# Reshaping a minibinder against a FeoA-like domain

The target is the ferrous iron transporter FeoA-like domain-containing protein from Planctomycetota.

Target sequence: MMDRTLQSSFSTTGKSQMEKTNTKTLDKIQAGTAVRIAAIEAGRGLKNRLAAMGLLADVDIRVVRNDGAGQIIISVKSSKIILGRGMSHKVFVVEI

Starting binder sequence: EPLNYDHNGFVARFVFKDNTLYIFVDGNETPLKVDKNGKVYAQLKSGGEVEMSLRDYKYILEAFLEDTDDESVKAALRKNLAKAEAALAAQ

Predicted structure:
């Protein structure tokens, strides 16, 4: 029985719900906005490469450029990172 | 050849220091150079090179210019941008 009220009330916390519903992909974030990485939708090898560049969950970044075609430039400390369209769709963030 | 901006997994990291744009390749900060023909490249210590388009080189420099308040760094960035724009116009 998939729609029992007990299950829905059992499965949620307000803070967790709000954080998940506020998640966007990086390509949708306007320039000038600070965000925190929530998740990266990638296999282990790609995640390891991104982590070596400082891109992993709970890291704060700022969007510097968004050209509207999904190519994004972000600022992490003193460096800038270009993410192509495919990559920016895979980075999930929360505005902070 | 320009950096491959394929759909899957393209990502590149840059820093601007010493009036020069550096790209991280193979765990190293490597300076980007612009030759007389407008080719933008970084010479690898392992041999070979990484090339990027003038358009992308300009794009990342513009991002640094928007993000800095240091006037001497701004002047250096504008100088590099002027060179890139002149090279684009000559093509």
């Amino acid at each position: 029985m998939m729609d029992r009220t007990l299950q829905s009330s059992f499965s949620t916390t307000g803070k967790s719900q709000m954080e998940k519903t506020n998640t966007k992909t990086l390509d949708k974030i306007q320039a000038g906005t600070a965000v925190r990485i929530a998740a990266i939708e990638a296999g282990r090898g790609l995640k390891n490469r991104l982590a070596a560049m400082g891109l992993l969950a709970d890291v704060d970044i700022r969007v510097v450029r968004n050209d509207g075609a999904g190519q994004i430039i972000i600022s992490v400390k003193s460096s800038k990172i270009i993410l192509g369209r495919g990559m920016s769709h895979k980075v999930f963030v929360v505005e902070i | 050849e320009p950096l491959n901006y394929d759909h899957n997994g393209f990502v590149a990291r840059f820093v601007f220091k010493d009036n020069t744009l550096y790209i991280f390749v193979d765990g190293n900060e490597t300076p980007l150079k612009v030759d007389k023909n407008g080719k933008v490249y970084a010479q690898l210590k392992s041999g070979g090179e990484v090339e990027m388009s003038l358009r992308d080189y300009k794009y990342i420099l513009e991002a640094f210019l928007e993000d800095t308040d240091d006037e001497s760094v701004k002047a250096a960035l504008r100088k590099n941008l002027a060179k890139a724009e002149a090279a684009l116009a000559a093509q």

Every structure and outcome here is a computational prediction, and none comes from an assay.

## Step 1: A to Y at position 12, F to Q at position 64

Would this variant be predicted to bind less well than the parent sequence, meaning the best design so far?

Result: Yes, far less well. In the parent, strand residue A12 forms a backbone hydrogen bond with target I82, and helix residue F64 rests against target K80. The variant has no reliable pose, and neither swap can be blamed alone.

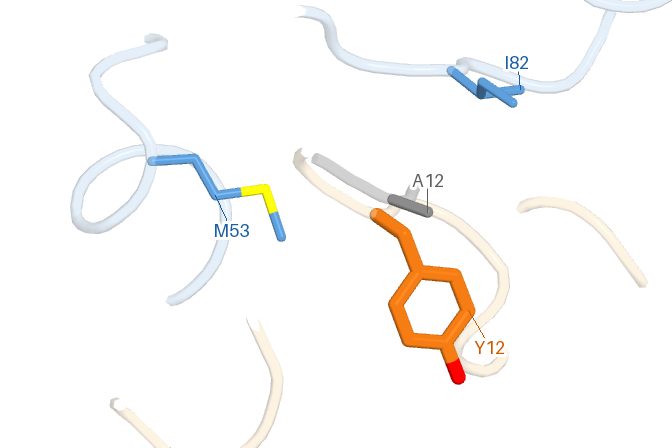
A to Y at position 12 near target M53 and I82, with the old side chain gray, the new one orange and target residues blue. Each close-up shows one of several predicted models, with close polar atoms joined by dashes; the text counts only contacts that most of the models share.

## Step 2: Y to D at position 59

Does this swap make a better or a worse binder in the prediction?

Result: A better one, and it is carried forward. Helix residue Y59 lay against target R65 and I73, whereas D59 only grazes I73. The binder's D56 now meets target I82, and its F64 meets target S79. An acid may suit the positive neighborhood of R65, though no salt bridge appears at this step.

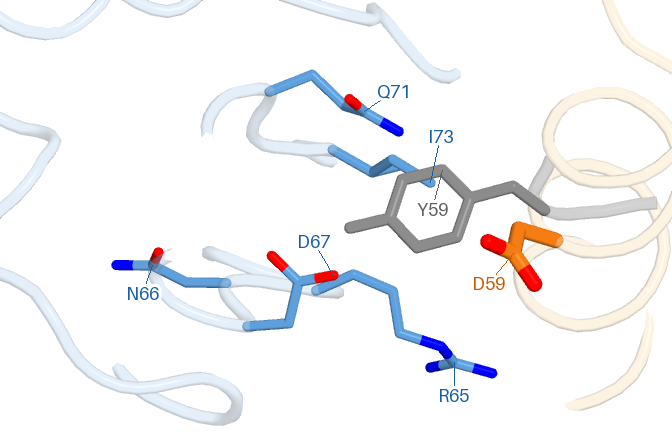
Y to D at position 59, with target R65, N66, D67, Q71 and I73.

## Step 3: A to G at position 12

Is this swap expected to weaken or strengthen the association?

Result: It is predicted to weaken it. The backbone bond to target I82 survives, but the binder's V11 loses touch with target M53. Glycine may loosen the strand in this sequence.

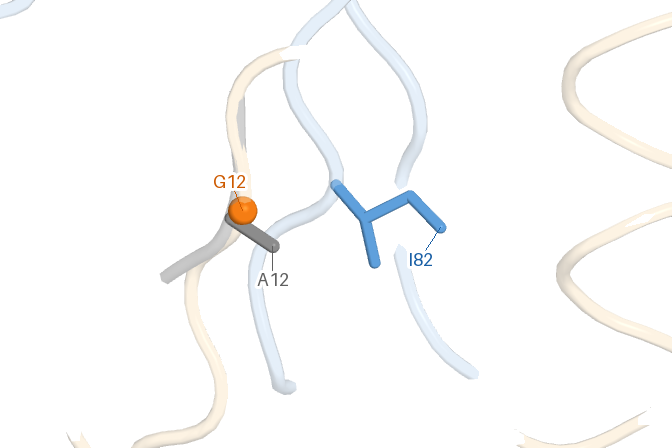
A to G at position 12, with target I82.

## Step 4: V to Y at position 15

Is this variant expected to keep, gain or lose binding?

Result: It is likely to lose binding. Both side chains touch target S79, so the ring finds no new partner. The binder's R55 also comes close to target R65, a pairing of like charges that may contribute.

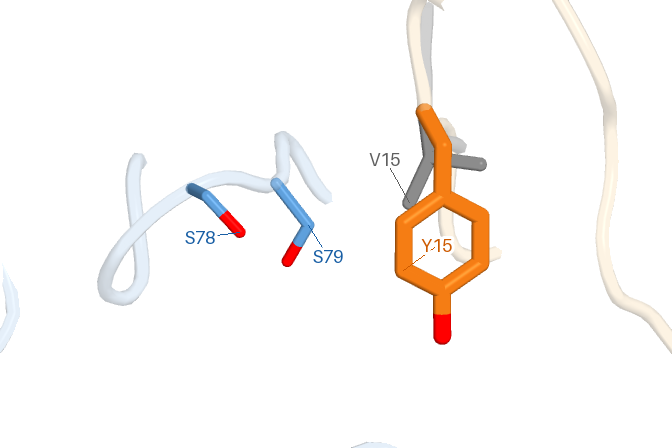
V to Y at position 15, with target S78 and S79.

## Step 5: Y to V at position 5, D to I at position 67

Would these swaps leave predicted binding below the parent's?

Result: Yes, far below, with no dependable pose. Loop residue Y5 lay against target I82, and helix residue D67 formed salt bridges with target R62 and K80. Isoleucine cannot pair with those charges, but the smaller valine may also matter.

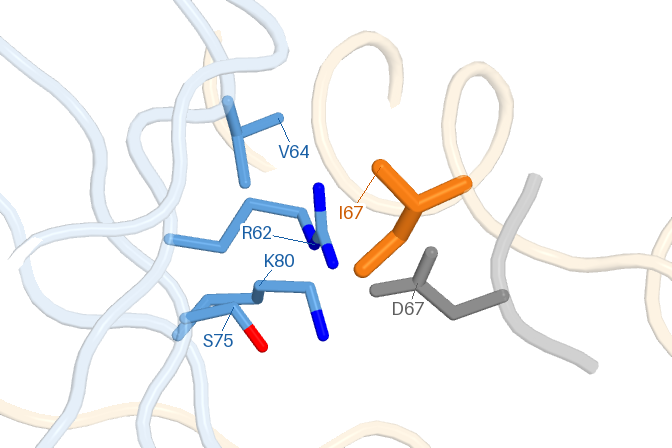
D to I at position 67, with target R62, V64, S75 and K80.

## Step 6: F to D at position 14, E to M at position 66

Is the modelled binder better or worse for these swaps?

Result: Much worse. Strand position 14 keeps its backbone bond to target K80 but stops covering target I82. On the helix, M66 has no lasting contact where E66 paired with target R65. Either loss could be responsible.

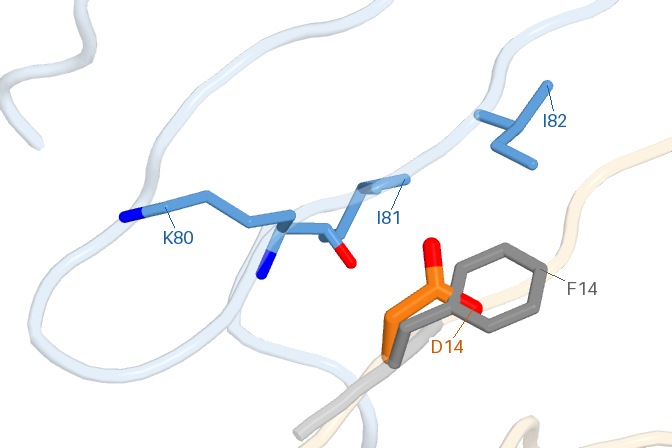
F to D at position 14, with target K80, I81 and I82.

## Step 7: N to P at position 8

Does this swap weaken or strengthen the predicted association?

Result: It strengthens it, and P8 joins the parent sequence. Loop residue N8 only brushed target G86 and K90, while P8 hydrogen-bonds to the backbone of target R85, G86 and M87. Proline's ring probably holds the loop so that its carbonyl faces the start of that target helix.

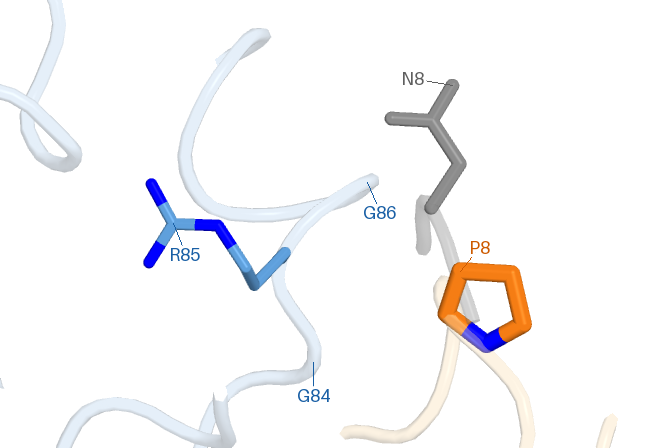
N to P at position 8, with target G84, R85 and G86 and the old binder laid onto the new pose.

## Step 8: V to A at position 11

Should we expect this variant to keep, gain or lose binding?

Result: It is likely to keep it, and the parent stays. V11 touches target L50, M53 and L83, while alanine reaches only M53. New contacts may compensate: the binder's G9 hydrogen-bonds to target R49, and its D59 meets target R65.

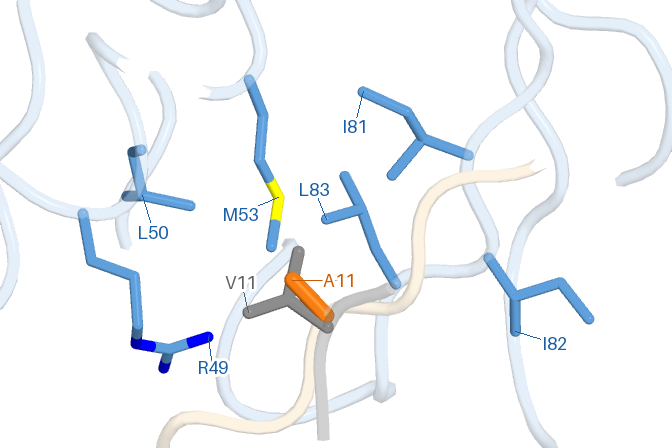
V to A at position 11, with target R49, L50, M53, I81, I82 and L83.

## Step 9: E to K at position 1, F to L at position 14

Would this variant be expected to bind less well than the parent?

Result: No, about as well, so neither swap is kept. Position 1 has no stable target contact either way. L14 retains the backbone bond to target K80 and still covers target I82, suggesting that a nonpolar side chain can serve without being aromatic.

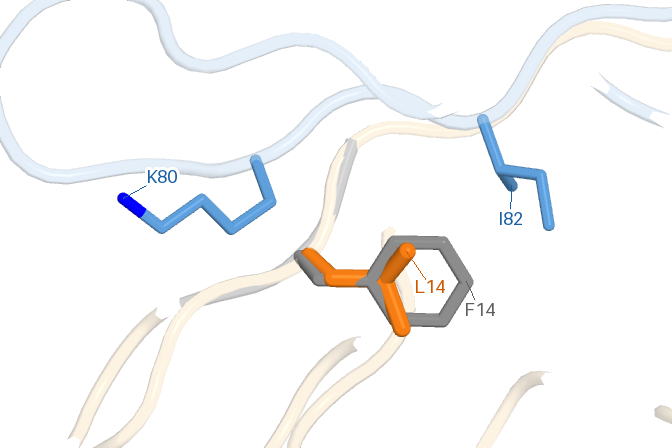
F to L at position 14, with target K80 and I82.

## Step 10: A to G at position 12, R to K at position 13

Do these swaps give a better or a worse predicted binder?

Result: A better one, and both are carried forward. G12 keeps the backbone bond to target I82, and K13 touches target M53, S79 and I81 as arginine did, so the contacts do not explain the gain. Glycine alone hurt in step 3, but that parent lacked P8, so lysine cannot take sole credit.

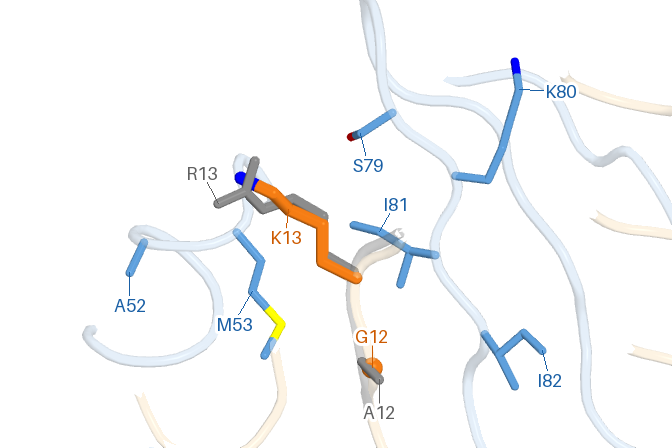
R to K at position 13 and A to G at position 12, with target A52, M53, S79, K80, I81 and I82.

## Step 11: F to H at position 10

Is the modelled association weakened or strengthened by this swap?

Result: It is weakened. Loop residue F10 covers target I82 and bonds to the backbone of target G84, while the more polar histidine holds no steady contact. The binder's Y5 and P8 also lose their hydrogen bonds. New ones, from its D6 to target R85 and its K13 to target M53, apparently fall short.

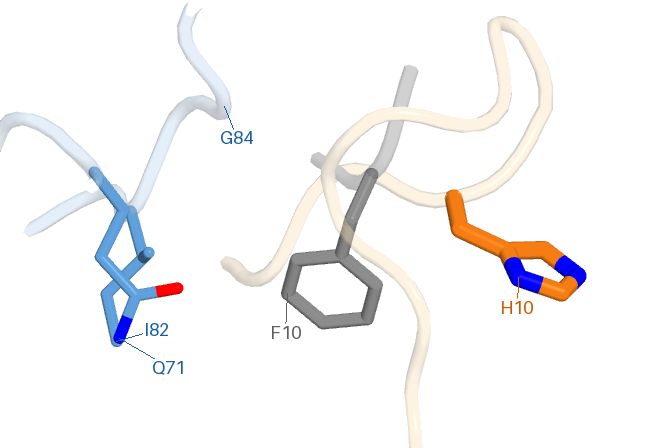
F to H at position 10, with target Q71, I82 and G84.

## Step 12: Y to F at position 5, F to L at position 10

Is this variant predicted to keep, gain or lose binding?

Result: It is likely to lose binding. F5 stays on target I82, gives up target Q71 and takes over the backbone bond to target G84. L10 makes no lasting contact, and the binder's P8 loses its bonds. The loop seems to rearrange, though the two swaps' effects cannot be separated here.

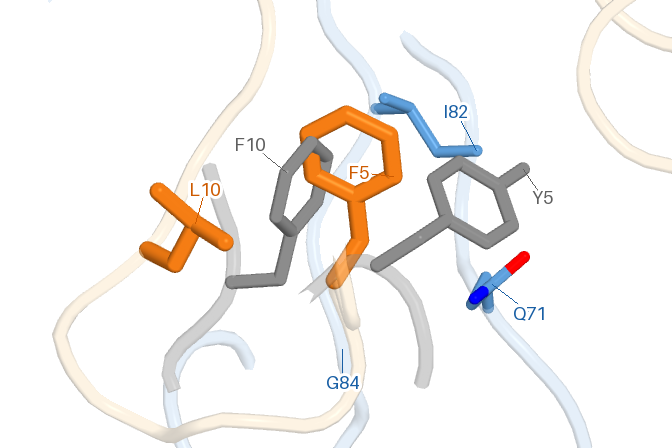
Y to F at position 5 and F to L at position 10, with target Q71, I82 and G84.

## Step 13: D to K at position 67

Would this swap be expected to reduce binding relative to the parent?

Result: Yes, greatly, and no credible pose emerges. D67 paired with target R62 and K80 and hydrogen-bonded to target S75. Lysine would bring positive charge to an already positive patch. Like step 5, this suggests that the site needs an acid.

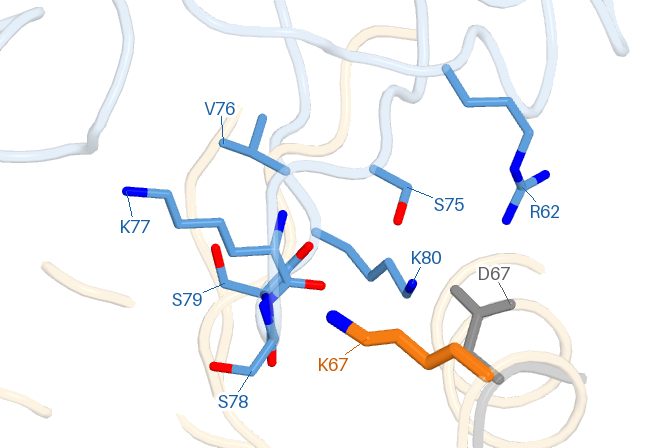
D to K at position 67, with target R62, S75, V76, K77, S78, S79 and K80 and the variant laid onto the earlier design's pose.

## Step 14: F to Y at position 24

Is the predicted binder better or worse after this swap?

Result: Neither; it stays comparable, and the parent remains. Both rings reach target M53 from the binder's second strand, and the hydroxyl adds no contact.

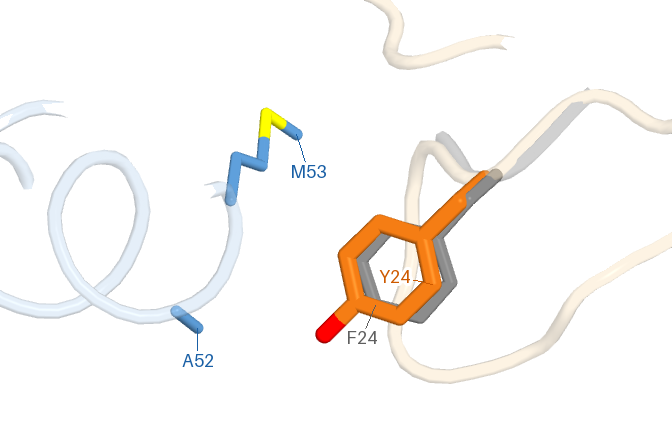
F to Y at position 24, with target A52 and M53.

## Step 15: P to A at position 8

Should this swap weaken or strengthen the computed association?

Result: It weakens it sharply. Alanine only skims target G86 and M87, where proline made backbone bonds. The binder's F14, F24 and I60 also lose contacts. Since asparagine likewise fared worse than proline, loop rigidity is a plausible explanation.

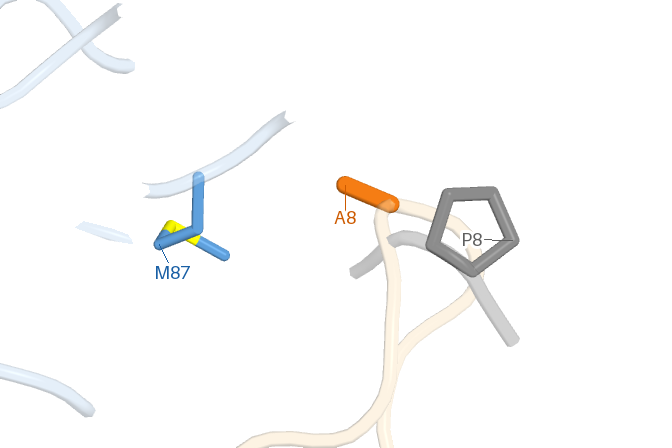
P to A at position 8, with target M87 and the old binder laid onto the new pose.

## Step 16: V to F at position 11, D to Y at position 56

Is binding expected to be kept, gained or lost with these swaps?

Result: A large loss is likely. F11 keeps valine's partners and also reaches target L46, R49 and M87. On the helix, Y56 leans on target Q71 instead of forming D56's salt bridge to target R65, although the binder's E62 now pairs with that arginine. Crowding or the lost acid could be responsible; a wider footprint does not guarantee improvement.

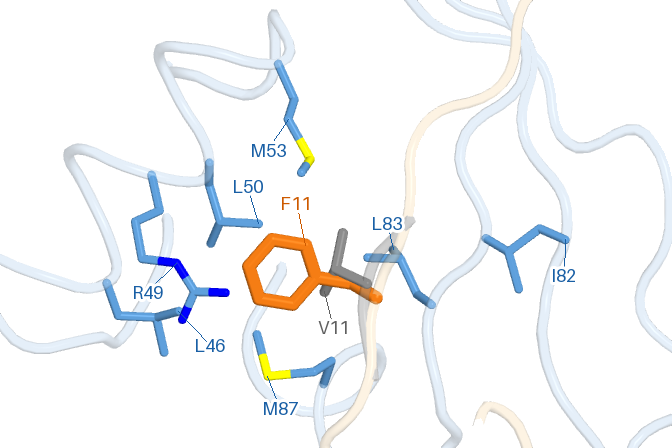
V to F at position 11, with target L46, R49, L50, M53, I82, L83 and M87.

## Step 17: Y to F at position 5

Would this variant be predicted to bind less well than the parent?

Result: Yes, less well. F5 keeps the backbone hydrogen bond to target Q71 and the contact with target I82, but no longer nestles against Q71. Tyrosine's hydroxyl may help seat the ring beside that polar residue.

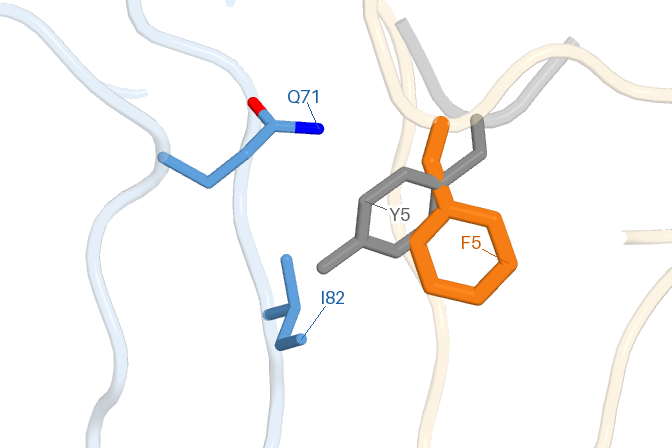
Y to F at position 5, with target Q71 and I82.

## What the target wants from a binder

The best design comes from step 10 and carries P8, G12, K13 and D59. It has a confidently modelled interface and is predicted to bind far better than the starting sequence.

Final binder sequence: EPLNYDHPGFVGKFVFKDNTLYIFVDGNETPLKVDKNGKVYAQLKSGGEVEMSLRDYKDILEAFLEDTDDESVKAALRKNLAKAEAALAAQ

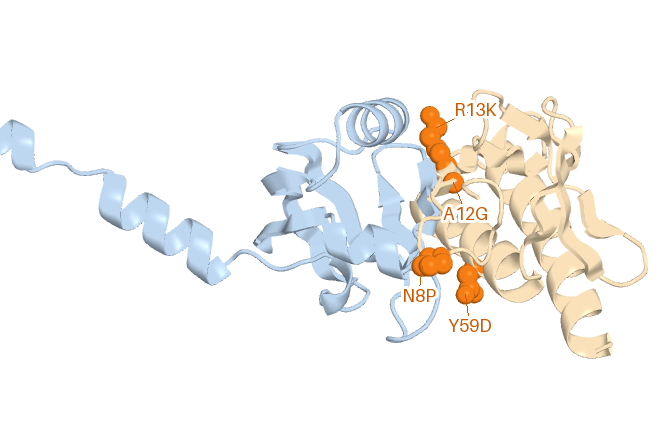
The final complex, with the target pale blue, the binder pale orange and the side chains that differ from the start as orange spheres.

The predictions favor a binder that pairs its backbone with the target's strand, through binder positions 10, 12 and 14 against target G84, I82 and K80. Proline at binder position 8 extends that bonding to target G86 and M87. Around target I82, they favor the binder's Y5, F10 and a nonpolar residue at 14, with I60 alongside. Facing target M53, valine or alanine serves at 11, and either phenylalanine or tyrosine at 24. G12 is favored only as tested, together with K13 and P8.

On the binder's helix, the predictions favor acids facing the target's basic residues: D67 for target R62 and K80, and D56 and D59, which both pair with target R65 in the final model.

They argue against positive charge at binder position 67, tyrosine at 15 or 59, histidine at 10, and removing the hydroxyl at 5 or the proline at 8. Large rings at 11 or 12 and an acid at 14 are also suspect, though each was tried only alongside another swap.